Interviewer: What are we working with, and how does the starting design sit on its target?

The target, a PadR N-terminal domain-containing protein from unclassified Candidatus Epulonipiscium: MNTQLLILQLLSKQDMYGYEMIEELKVKSGEAFDLKVGTLYPLLHKLEINGHVKSYERVTETNKVRKYYSLTPKGEKLLGIQKSDWKKYMTAVQKVLGSNIYE

The starting binder, a nanobody: QVQLVESGGGSVQAGGSLRLSCAASGRTFSDFYMAWFRQAPGKERENVAVISYYGLWTYYAESVKGRFTISRDNAKNTVYLQMNSLKPEDTAVYYCAAAEDGRYYYTDPRRYGYWGQGTQVTVSS

Predicted structure:
Amino acid sequence: MNTQLLILQLLSKQDMYGYEMIEELKVKSGEAFDLKVGTLYPLLHKLEINGHVKSYERVTETNKVRKYYSLTPKGEKLLGIQKSDWKKYMTAVQKVLGSNIYE
Amino acid sequence: QVQLVESGGGSVQAGGSLRLSCAASGRTFSDFYMAWFRQAPGKERENVAVISYYGLWTYYAESVKGRFTISRDNAKNTVYLQMNSLKPEDTAVYYCAAAEDGRYYYTDPRRYGYWGQGTQVTVSS
């Protein structure tokens, strides 16, 4: 599972806090992905250090202070590259298999 | 630090098309979310469309979906609004806007720190 690609994709649509990303990924995948906090937060830290995301605090609608993450321009560029690479990979796999693997 | 200049406005009959352009100068254009807003007489300024740093994500107000297309050319530091199937209700001053961060509240004009002077679009019956 390419967790980085998936997190960048989620953040491309709106800023989110960590628990929100976990829930959204679970919902969108039909519960195929159950991302753990112990995997997510080290990834977010790495992405922030590398300049792909940045964090800020915001008060949620339930009046709680949460740490939100926002995709930077560098992060959106990385997302675009990773999506293109994934498409090339899937196309190559389909050619080797000789049929649409989603039938 | 960023200056925005709109062009391409004018008068057109209902059903016609116009293409608006917004040229940016100053800072690196790919650092900005770009948006189009419009304001009709007596109305509040409303968001029309938004485009992310490299165009991987776009948003359209419900009233313009399927008729308007936002795009950007980062090499030319320009954002565009292609407006097709224009209606008299589209008559307004159209503004280009730029913001550095945040996908929260992207339809709220207060999120945008840089604005153009506006270009008039008039659609007659």
């Amino acid at each position: 599972m390419n967790t980085q690609l998936l997190i960048l994709q989620l953040l491309s649509k709106q800023d989110m806090y960590g628990y929100e990303m976990i829930e959204e990924l679970k919902v969108k995948s039909g519960e195929a992905f159950d991302l753990k906090v112990g995997t997510l937060y080290p990834l977010l830290h790495k992405l922030e250090i590398n300049g792909h995301v940045k964090s800020y605090e915001r008060v949620t609608e339930t009046n709680k202070v949460r740490k939100y993450y926002s995709l930077t321009p560098k992060g959106e560029k990385l997302l675009g590259i990773q999506k293109s690479d994934w498409k090339k990979y899937m196309t190559a796999v389909q050619k080797v298999l000789g049929s649409n693997i989603y039938e | 630090q960023v200056q925005l200049v709109e062009s391409g406005g004018g008068s057109v009959q209902a059903g016609g098309s116009l293409r608006l352009s917004c040229a940016a100068s100053g800072r690196t254009f790919s650092d900005f979310y770009m948006a189009w807003f419009r304001q009709a007489p007596g109305k509040e300024r409303e968001n029309v469309a938004v485009i992310s740093y490299y165009g991987l994500w776009t948003y359209y107000a419900e009233s313009v979906k399927g008729r308007f297309t936002i795009s950007r050319d980062n090499a030319k530091n320009t954002v565009y609004l292609q407006m097709n199937s224009l209606k008299p209700e589209d008559t307004a001053v159209y503004y280009c806007a730029a913001a550095e961060d945040g996908r929260y509240y992207y339809t709220d004009p207060r999120r945008y720190g840089y604005w153009g002077q506006g270009t008039q679009v008039t659609v007659s019956s």

Designer: Everything here, structures and outcomes alike, is computed from modelled interfaces; none of it is measured. Residues are numbered sequentially along each chain. In the starting model, two of the nanobody's loops do the work. CDR2 lies along the target's Pro73 to Leu79 stretch: Ser52 hydrogen-bonds to Glu76, Tyr53 and Tyr54 pack around it, and Leu56 reaches Leu79. CDR3 covers the rest. Asp101 forms a salt bridge with the target's Lys54, Arg103 reaches Ser12 and Glu76, and Tyr104 and Tyr105 both meet Arg58.

Interviewer: Start with CDR3. Should serine in place of Arg103, with tyrosine in place of Arg111, be avoided?

Designer: Yes, predicted binding drops a long way, so the starting design remains the incumbent. Arg103 holds the backbone of the target's Ser12, packs on Gln14 and Leu71, and pairs with Glu76. Serine is short and uncharged, so it probably can't replace all that. Arg111 has no steady contact to lose. The model can't place the new loop dependably, so the cause stays open.

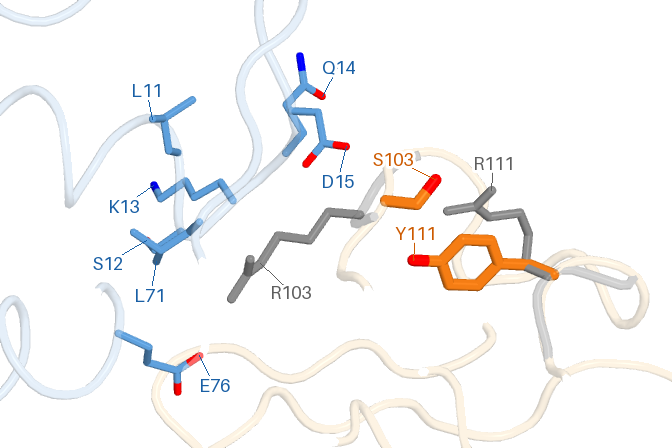
Serine in place of Arg103 and tyrosine in place of Arg111, laid onto the earlier pose, with old side chains gray, new ones orange and the target's Ser12, Gln14, Leu71 and Glu76 among the residues in blue. Only one of the repeated predictions is pictured each time, with dashes for its possible hydrogen bonds; the text counts only contacts that most of the models share.

Interviewer: Next, methionine in place of Tyr53, lysine in place of Tyr54 and threonine in place of Arg103. Is that variant a weaker or stronger partner for the target?

Designer: Much weaker, by the prediction, and the incumbent stands. Tyr53 and Tyr54 both pack on the target's Pro73 and Glu76. The swaps remove both aromatic rings, which likely costs packing, but Arg103 changes too, and none of the three new residues gets a trustworthy position.

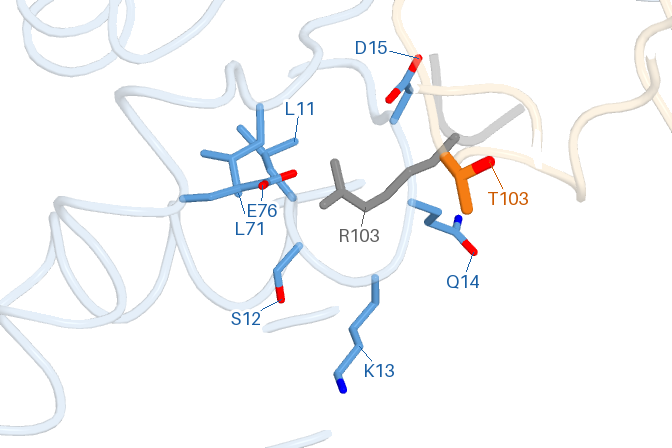
Threonine in place of Arg103, near the target's Ser12, Gln14, Leu71 and Glu76.

Interviewer: Tell me plainly whether histidine in place of Tyr54, asparagine in place of Leu56 and aspartate in place of Tyr105 helps or harms the binder's binding.

Designer: Harms, and severely, according to the model; the incumbent is unchanged. Leu56 packs on the target's Glu76 and Leu79, and polar asparagine is probably a poor match for that leucine. Tyr105 also gives up its place against Arg58. With no reliable pose, the blame can't be divided.

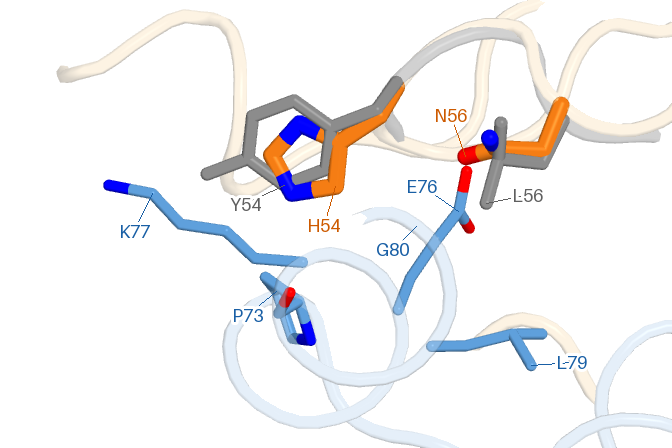
Histidine in place of Tyr54 and asparagine in place of Leu56, laid onto the earlier pose beside the target's Pro73, Glu76, Lys77 and Leu79.

Interviewer: Should leucine in place of Tyr104, together with tyrosine in place of Arg111, be avoided?

Designer: No, it improves predicted binding, and this variant becomes the incumbent. That is surprising on contacts alone. Tyr104 packs on the target's Asp15, Arg58 and Tyr68 and hydrogen-bonds to Arg58, while Leu104 keeps only Tyr68. Tyr111 touches nothing steadily, as Arg111 did before it. The listed contacts don't explain the gain.

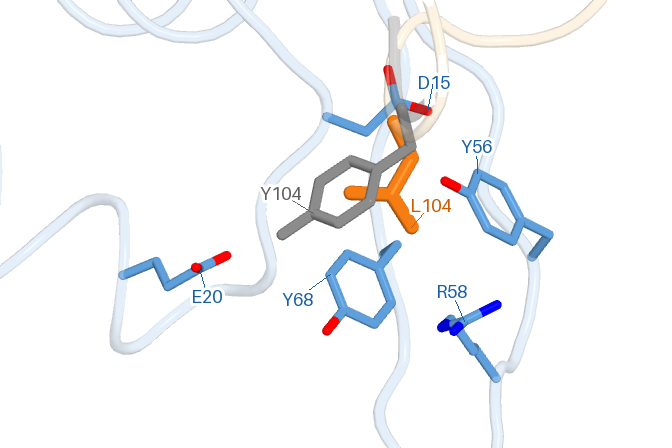
Leucine in place of Tyr104, near the target's Asp15, Arg58 and Tyr68.

Interviewer: Now phenylalanine in place of Tyr53, tryptophan in place of Arg103 and arginine in place of Tyr105. Weaker or stronger partner?

Designer: Far weaker, it appears from the prediction, so the incumbent holds. In the incumbent, Arg103 bonds to the backbone of the target's Ser12 and, through its own backbone, to Asp15. Tryptophan is bulky and uncharged, so it may not fit where arginine does. The model settles on no dependable arrangement, and the three swaps can't be separated.

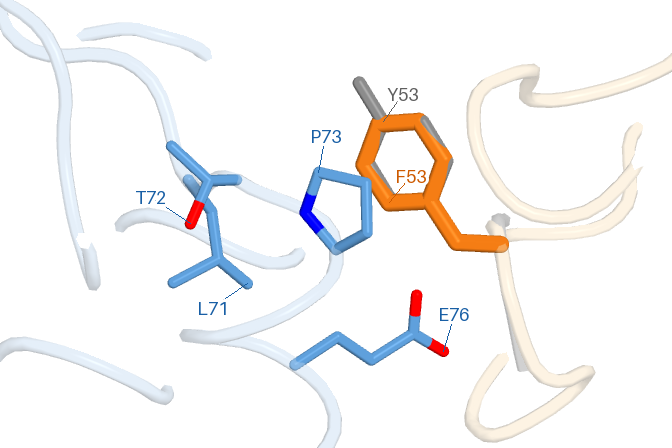
Phenylalanine in place of Tyr53, near the target's Leu71, Thr72, Pro73 and Glu76.

Interviewer: Tell me plainly: does glycine in place of Arg103, with proline in place of Tyr105 and lysine in place of Arg110, help or harm?

Designer: It harms predicted binding, heavily, and the incumbent stays. Tyr105 packs on and hydrogen-bonds to the target's Arg58, and proline has no hydroxyl or aromatic ring to do the same. Glycine also makes the loop more flexible and proline makes it stiffer, so its shape may suffer. Arg110 has no steady contact at the outset. Again, the pose is too uncertain to apportion the loss.

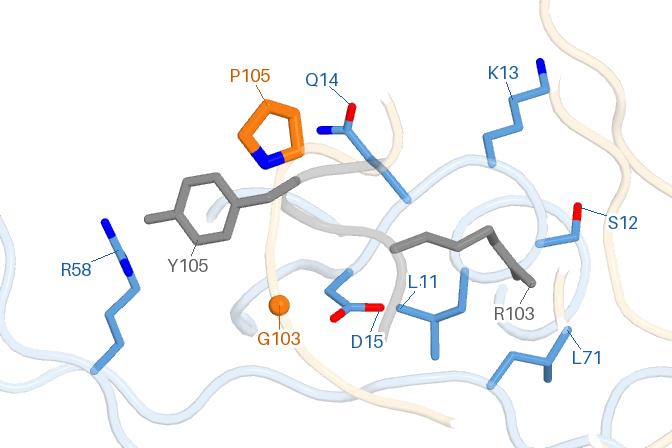
Glycine in place of Arg103 and proline in place of Tyr105, laid onto the earlier pose near the target's Ser12, Asp15 and Arg58.

Interviewer: Should glycine in place of Ser30, alanine in place of Arg103 and lysine in place of Tyr106 be avoided?

Designer: No, it is predicted to bind better and takes over as the incumbent. Lys106 forms a salt bridge with the target's Asp15, where Tyr106 only grazes Lys13. That pairing of opposite charges is the likeliest benefit, though the swaps come together. Ala103 gives up arginine's bonds and makes only light contact, but the binder's Tyr33 now bonds to the backbone of Ser12, and Tyr53 to that of Leu71. Position 30 merely brushes Pro73 either way.

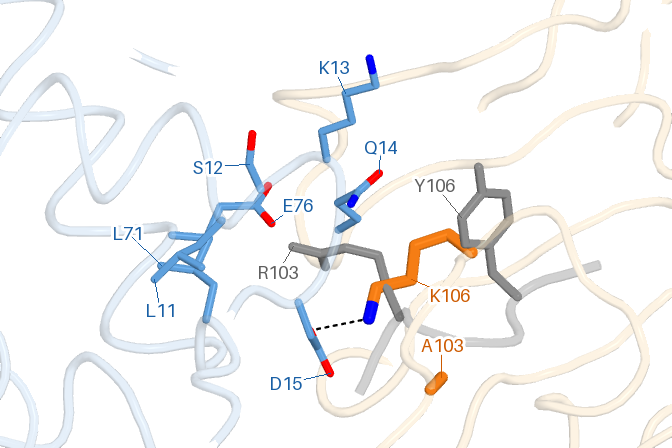
Alanine in place of Arg103 and lysine in place of Tyr106, near the target's Ser12, Lys13 and Asp15.

Interviewer: Is the variant with tyrosine in place of Leu56 and threonine in place of Asp101 a weaker or stronger partner?

Designer: Apparently neither; predicted binding is about level, and the incumbent is kept. Tyr56 still packs on the target's Glu76 and reaches Gly80 instead of Leu79. Thr101 loses the salt bridge with Lys54 but packs on Lys54, Ser70 and Thr72. The new packing may offset the lost charge pairing.

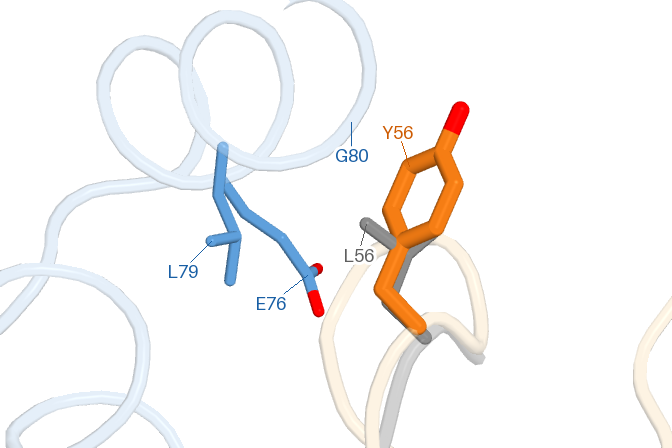
Tyrosine in place of Leu56, near the target's Glu76, Leu79 and Gly80.

Interviewer: Tyrosine in place of Trp57, tyrosine in place of Leu104 and proline in place of Tyr105: tell me plainly, help or harm?

Designer: Harm, and a large one in the prediction; the incumbent remains. Leu104 packs on the target's Asp15 and Tyr68 and shares a backbone bond with Asp15. Tyr104 only skims Arg58. Tyr57 keeps Lys13 but loses Ser12, and Pro105 scarcely meets Gln14. Losing the hold on Asp15 probably matters, but the swaps aren't tested singly.

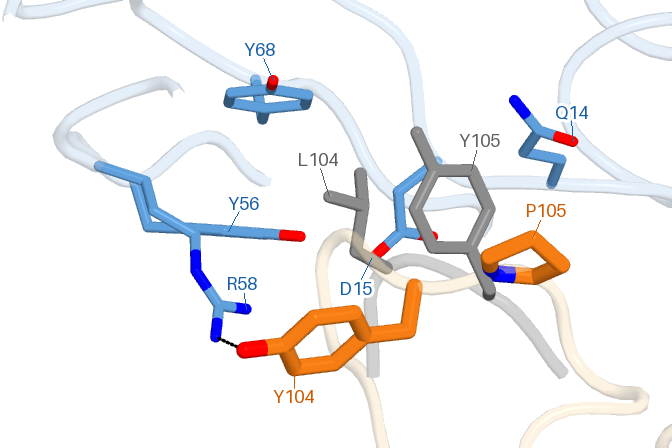
Tyrosine in place of Leu104 and proline in place of Tyr105, near the target's Gln14, Asp15, Arg58 and Tyr68.

Interviewer: Should isoleucine in place of Ser52, leucine in place of Tyr53 and isoleucine in place of Leu56 be avoided?

Designer: Yes, predicted binding falls sharply, and the incumbent stays put. Ser52 and Tyr53 both make hydrogen bonds in this stretch, Ser52 to the target's Glu76 and Tyr53 to the backbone of Leu71. The purely greasy replacements have no side-chain polar group to do that, a plausible reason for the drop. The new pose itself is unreliable.

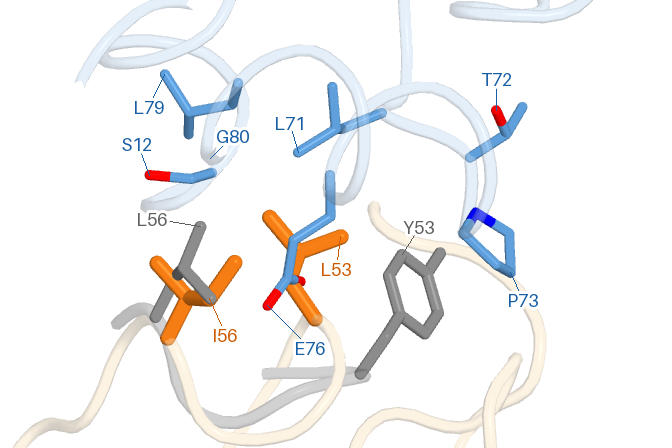
Leucine in place of Tyr53 and isoleucine in place of Leu56, laid onto the earlier pose near the target's Leu71, Pro73, Glu76 and Leu79.

Interviewer: What about phenylalanine in place of Asp31, asparagine in place of Asp101 and phenylalanine in place of Tyr111? Weaker or stronger?

Designer: Weaker, it appears from the model, though not drastically, and the incumbent holds. Phe31 gains packing on the target's Pro73, and Phe111 keeps Tyr111's packing on Arg58. Asn101 loses the salt bridge with Lys54, but so does threonine in the variant that stays level, so that loss alone can't account for the result. The contacts leave it unsettled.

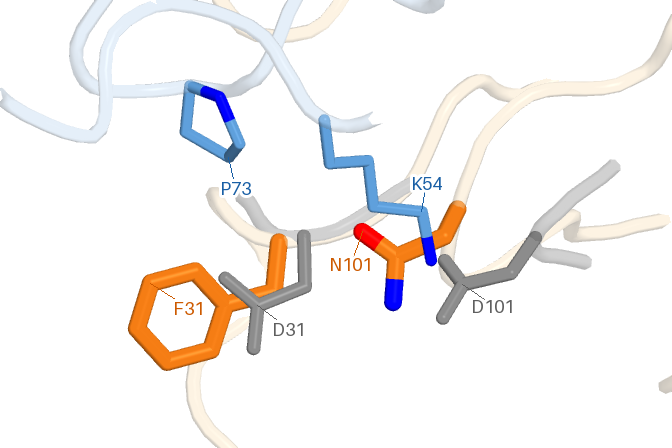
Phenylalanine in place of Asp31 and asparagine in place of Asp101, near the target's Lys54 and Pro73.

Interviewer: Tell me plainly whether phenylalanine in place of Tyr54, with threonine in place of Asp101, helps or harms.

Designer: Neither, really; the prediction is about even, and the incumbent is retained. Phe54 keeps all of Tyr54's contacts: packing on the target's Pro73, Glu76 and Lys77, plus the backbone bond to Glu76. The ring seems to matter more here than the hydroxyl. Thr101 again trades the Lys54 salt bridge for packing on Lys54, Ser70 and Thr72.

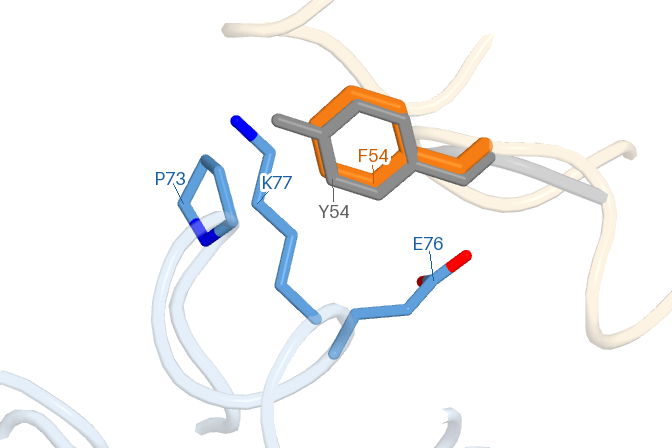
Phenylalanine in place of Tyr54, near the target's Pro73, Glu76 and Lys77.

Interviewer: Should serine in place of Tyr53 and asparagine in place of Gly102 be avoided?

Designer: Yes, the predicted loss is large, and the incumbent stays. Tyr53 packs on the target's Leu71, Thr72, Pro73 and Glu76. Serine is too small to cover that surface, which probably hurts. Gly102 bonds to Arg58 through its backbone, and its swap may contribute. No pose is dependable enough to tell.

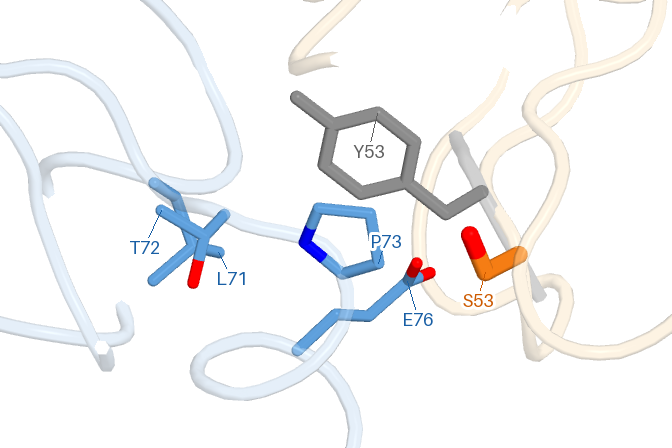
Serine in place of Tyr53, near the target's Leu71, Thr72, Pro73 and Glu76.

Interviewer: Methionine in place of Asp31, valine in place of Tyr33 and valine in place of Gly102: a weaker or stronger partner?

Designer: Much weaker, as modelled, so nothing replaces the incumbent. Tyr33 bonds to the backbone of the target's Ser12, and valine has no hydroxyl to do so. Valine at 102 also adds bulk where glycine has none. Either could be at fault, and the model offers no firm pose.

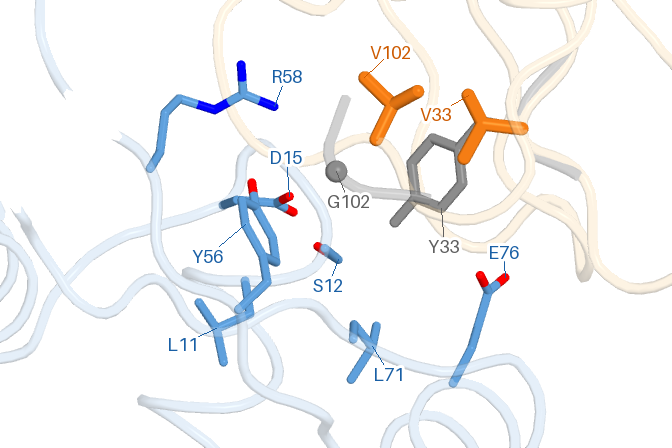
Valine in place of Tyr33 and of Gly102, laid onto the earlier pose near the target's Ser12, Asp15 and Arg58.

Interviewer: Tell me plainly: glutamate in place of Tyr54, glutamate in place of Leu104 and proline in place of Tyr105. Help or harm?

Designer: Harm, with a steep predicted loss, and the incumbent remains. Both glutamates land near acids: position 54 sits against the target's Glu76, and position 104 against Asp15. Like charges repel, which likely weakens the fit, though proline at 105 changes too and the pose is unclear.

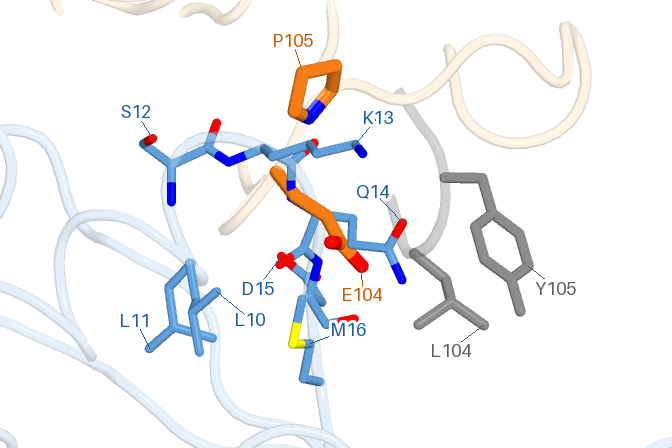
Glutamate in place of Leu104 and proline in place of Tyr105, laid onto the earlier pose near the target's Gln14 and Asp15.

Interviewer: Should arginine in place of Gly30 and leucine in place of Ala103 be avoided?

Designer: Yes, predicted binding drops heavily, and the incumbent is unchanged. Leu103 actually gains backbone bonds to the target's Asp15, and Leu104 and Tyr111 pick up contacts with Arg58. However, Lys106 loses its salt bridge with Asp15, a plausible part of the cost. Arg30 finds no steady partner.

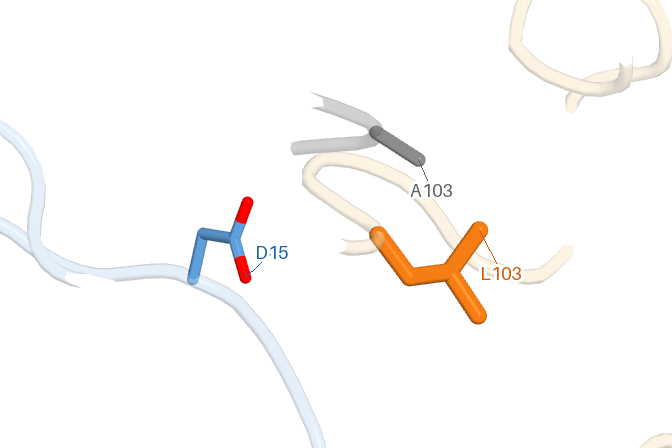
Leucine in place of Ala103, near the target's Asp15.

Interviewer: Is the variant with phenylalanine in place of Tyr53, asparagine in place of Leu104 and proline in place of Tyr105 weaker or stronger?

Designer: Far weaker, the model suggests, and the incumbent stands. Phe53 still packs on the target's Thr72, Pro73 and Glu76, but without a hydroxyl it loses the bond to Leu71's backbone. Asn104 keeps Asp15 but not Tyr68, and Pro105 loses Gln14. These losses together may explain the drop; none can be singled out.

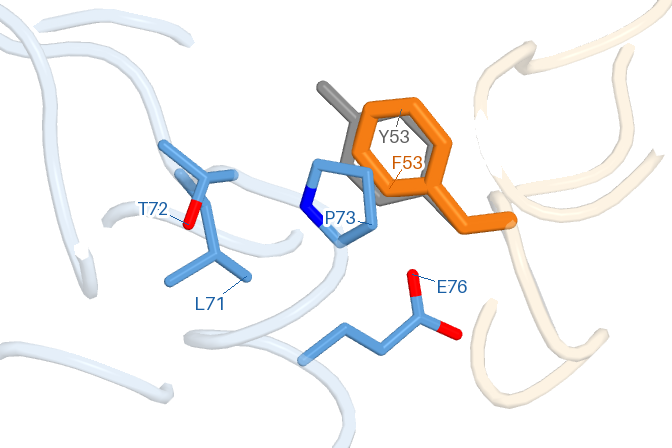
Phenylalanine in place of Tyr53, near the target's Leu71, Thr72, Pro73 and Glu76.

Interviewer: Tell me plainly whether threonine in place of Asp101, arginine in place of Leu104 and arginine in place of Tyr105 helps or harms.

Designer: Helps, by the prediction, and this variant becomes the incumbent. Arg104 keeps leucine's packing on the target's Asp15 and Tyr68, bonds to Asp15's backbone and adds a salt bridge with Glu20. Opposite charges make that a sensible source of the gain. Arg105 hydrogen-bonds to Gln14, where Tyr105 only packs. Thr101 gives up the Lys54 salt bridge but still packs there.

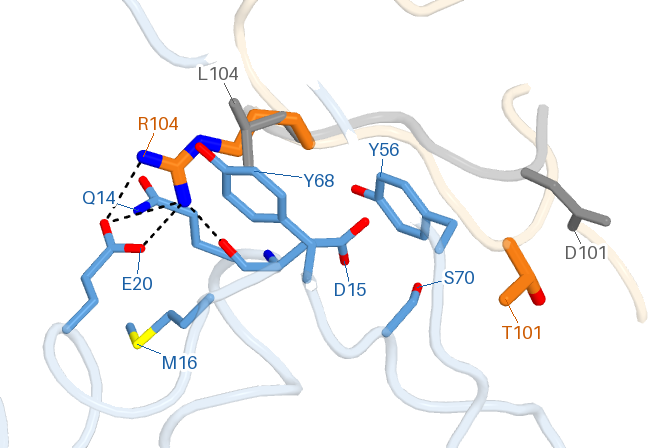
Arginine in place of Leu104 and threonine in place of Asp101, near the target's Asp15, Glu20, Tyr68 and Ser70.

Interviewer: Which design stands at the end?

Designer: That last variant. It is predicted to be far better than the starting design, with a confidently modelled interface, though whether it really binds is unknown.

The final binder: QVQLVESGGGSVQAGGSLRLSCAASGRTFGDFYMAWFRQAPGKERENVAVISYYGLWTYYAESVKGRFTISRDNAKNTVYLQMNSLKPEDTAVYYCAAAETGARRKTDPRYYGYWGQGTQVTVSS

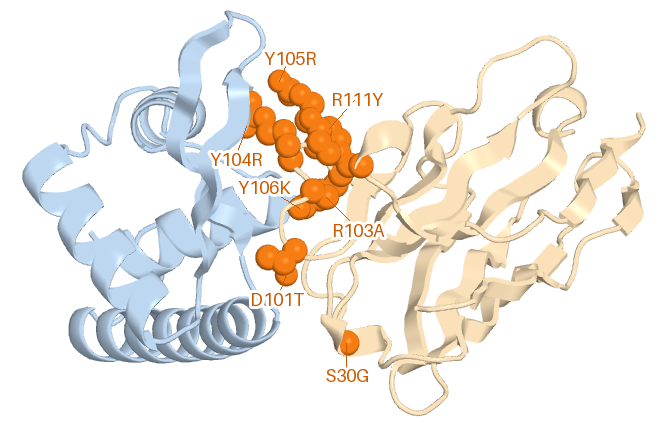
The whole final complex, with the target pale blue, the binder pale orange and the side chains that differ from the start as orange spheres.

Interviewer: So what does this target want from a binder?

Designer: The predictions favor an aromatic, hydrogen-bonding CDR2 and a basic CDR3. In CDR2, keep Tyr53: every variant that changes it does far worse, always alongside other swaps. Position 54 wants an aromatic ring; phenylalanine holds level, while lysine, histidine and glutamate appear only in losing variants. Position 56 accepts leucine or tyrosine, but asparagine and isoleucine fall in poor company. Ser52 and Tyr33 look worth keeping for their hydrogen bonds, on the evidence of one mixed variant each.

In CDR3, put positive charge near the target's acids: lysine at 106 for Asp15, and arginine at 104 for Asp15 and Glu20. At 104, leucine is a workable step, while glutamate, asparagine and a return to tyrosine all sit in losing variants. Alanine suits 103 better than anything else tried there, though never in isolation. Position 105 takes arginine in the final setting, yet an earlier variant carrying it fails, so context counts. Proline there is best avoided, since all four variants with it fare far worse. Threonine is tolerated at 101, and Gly102 is safest left alone.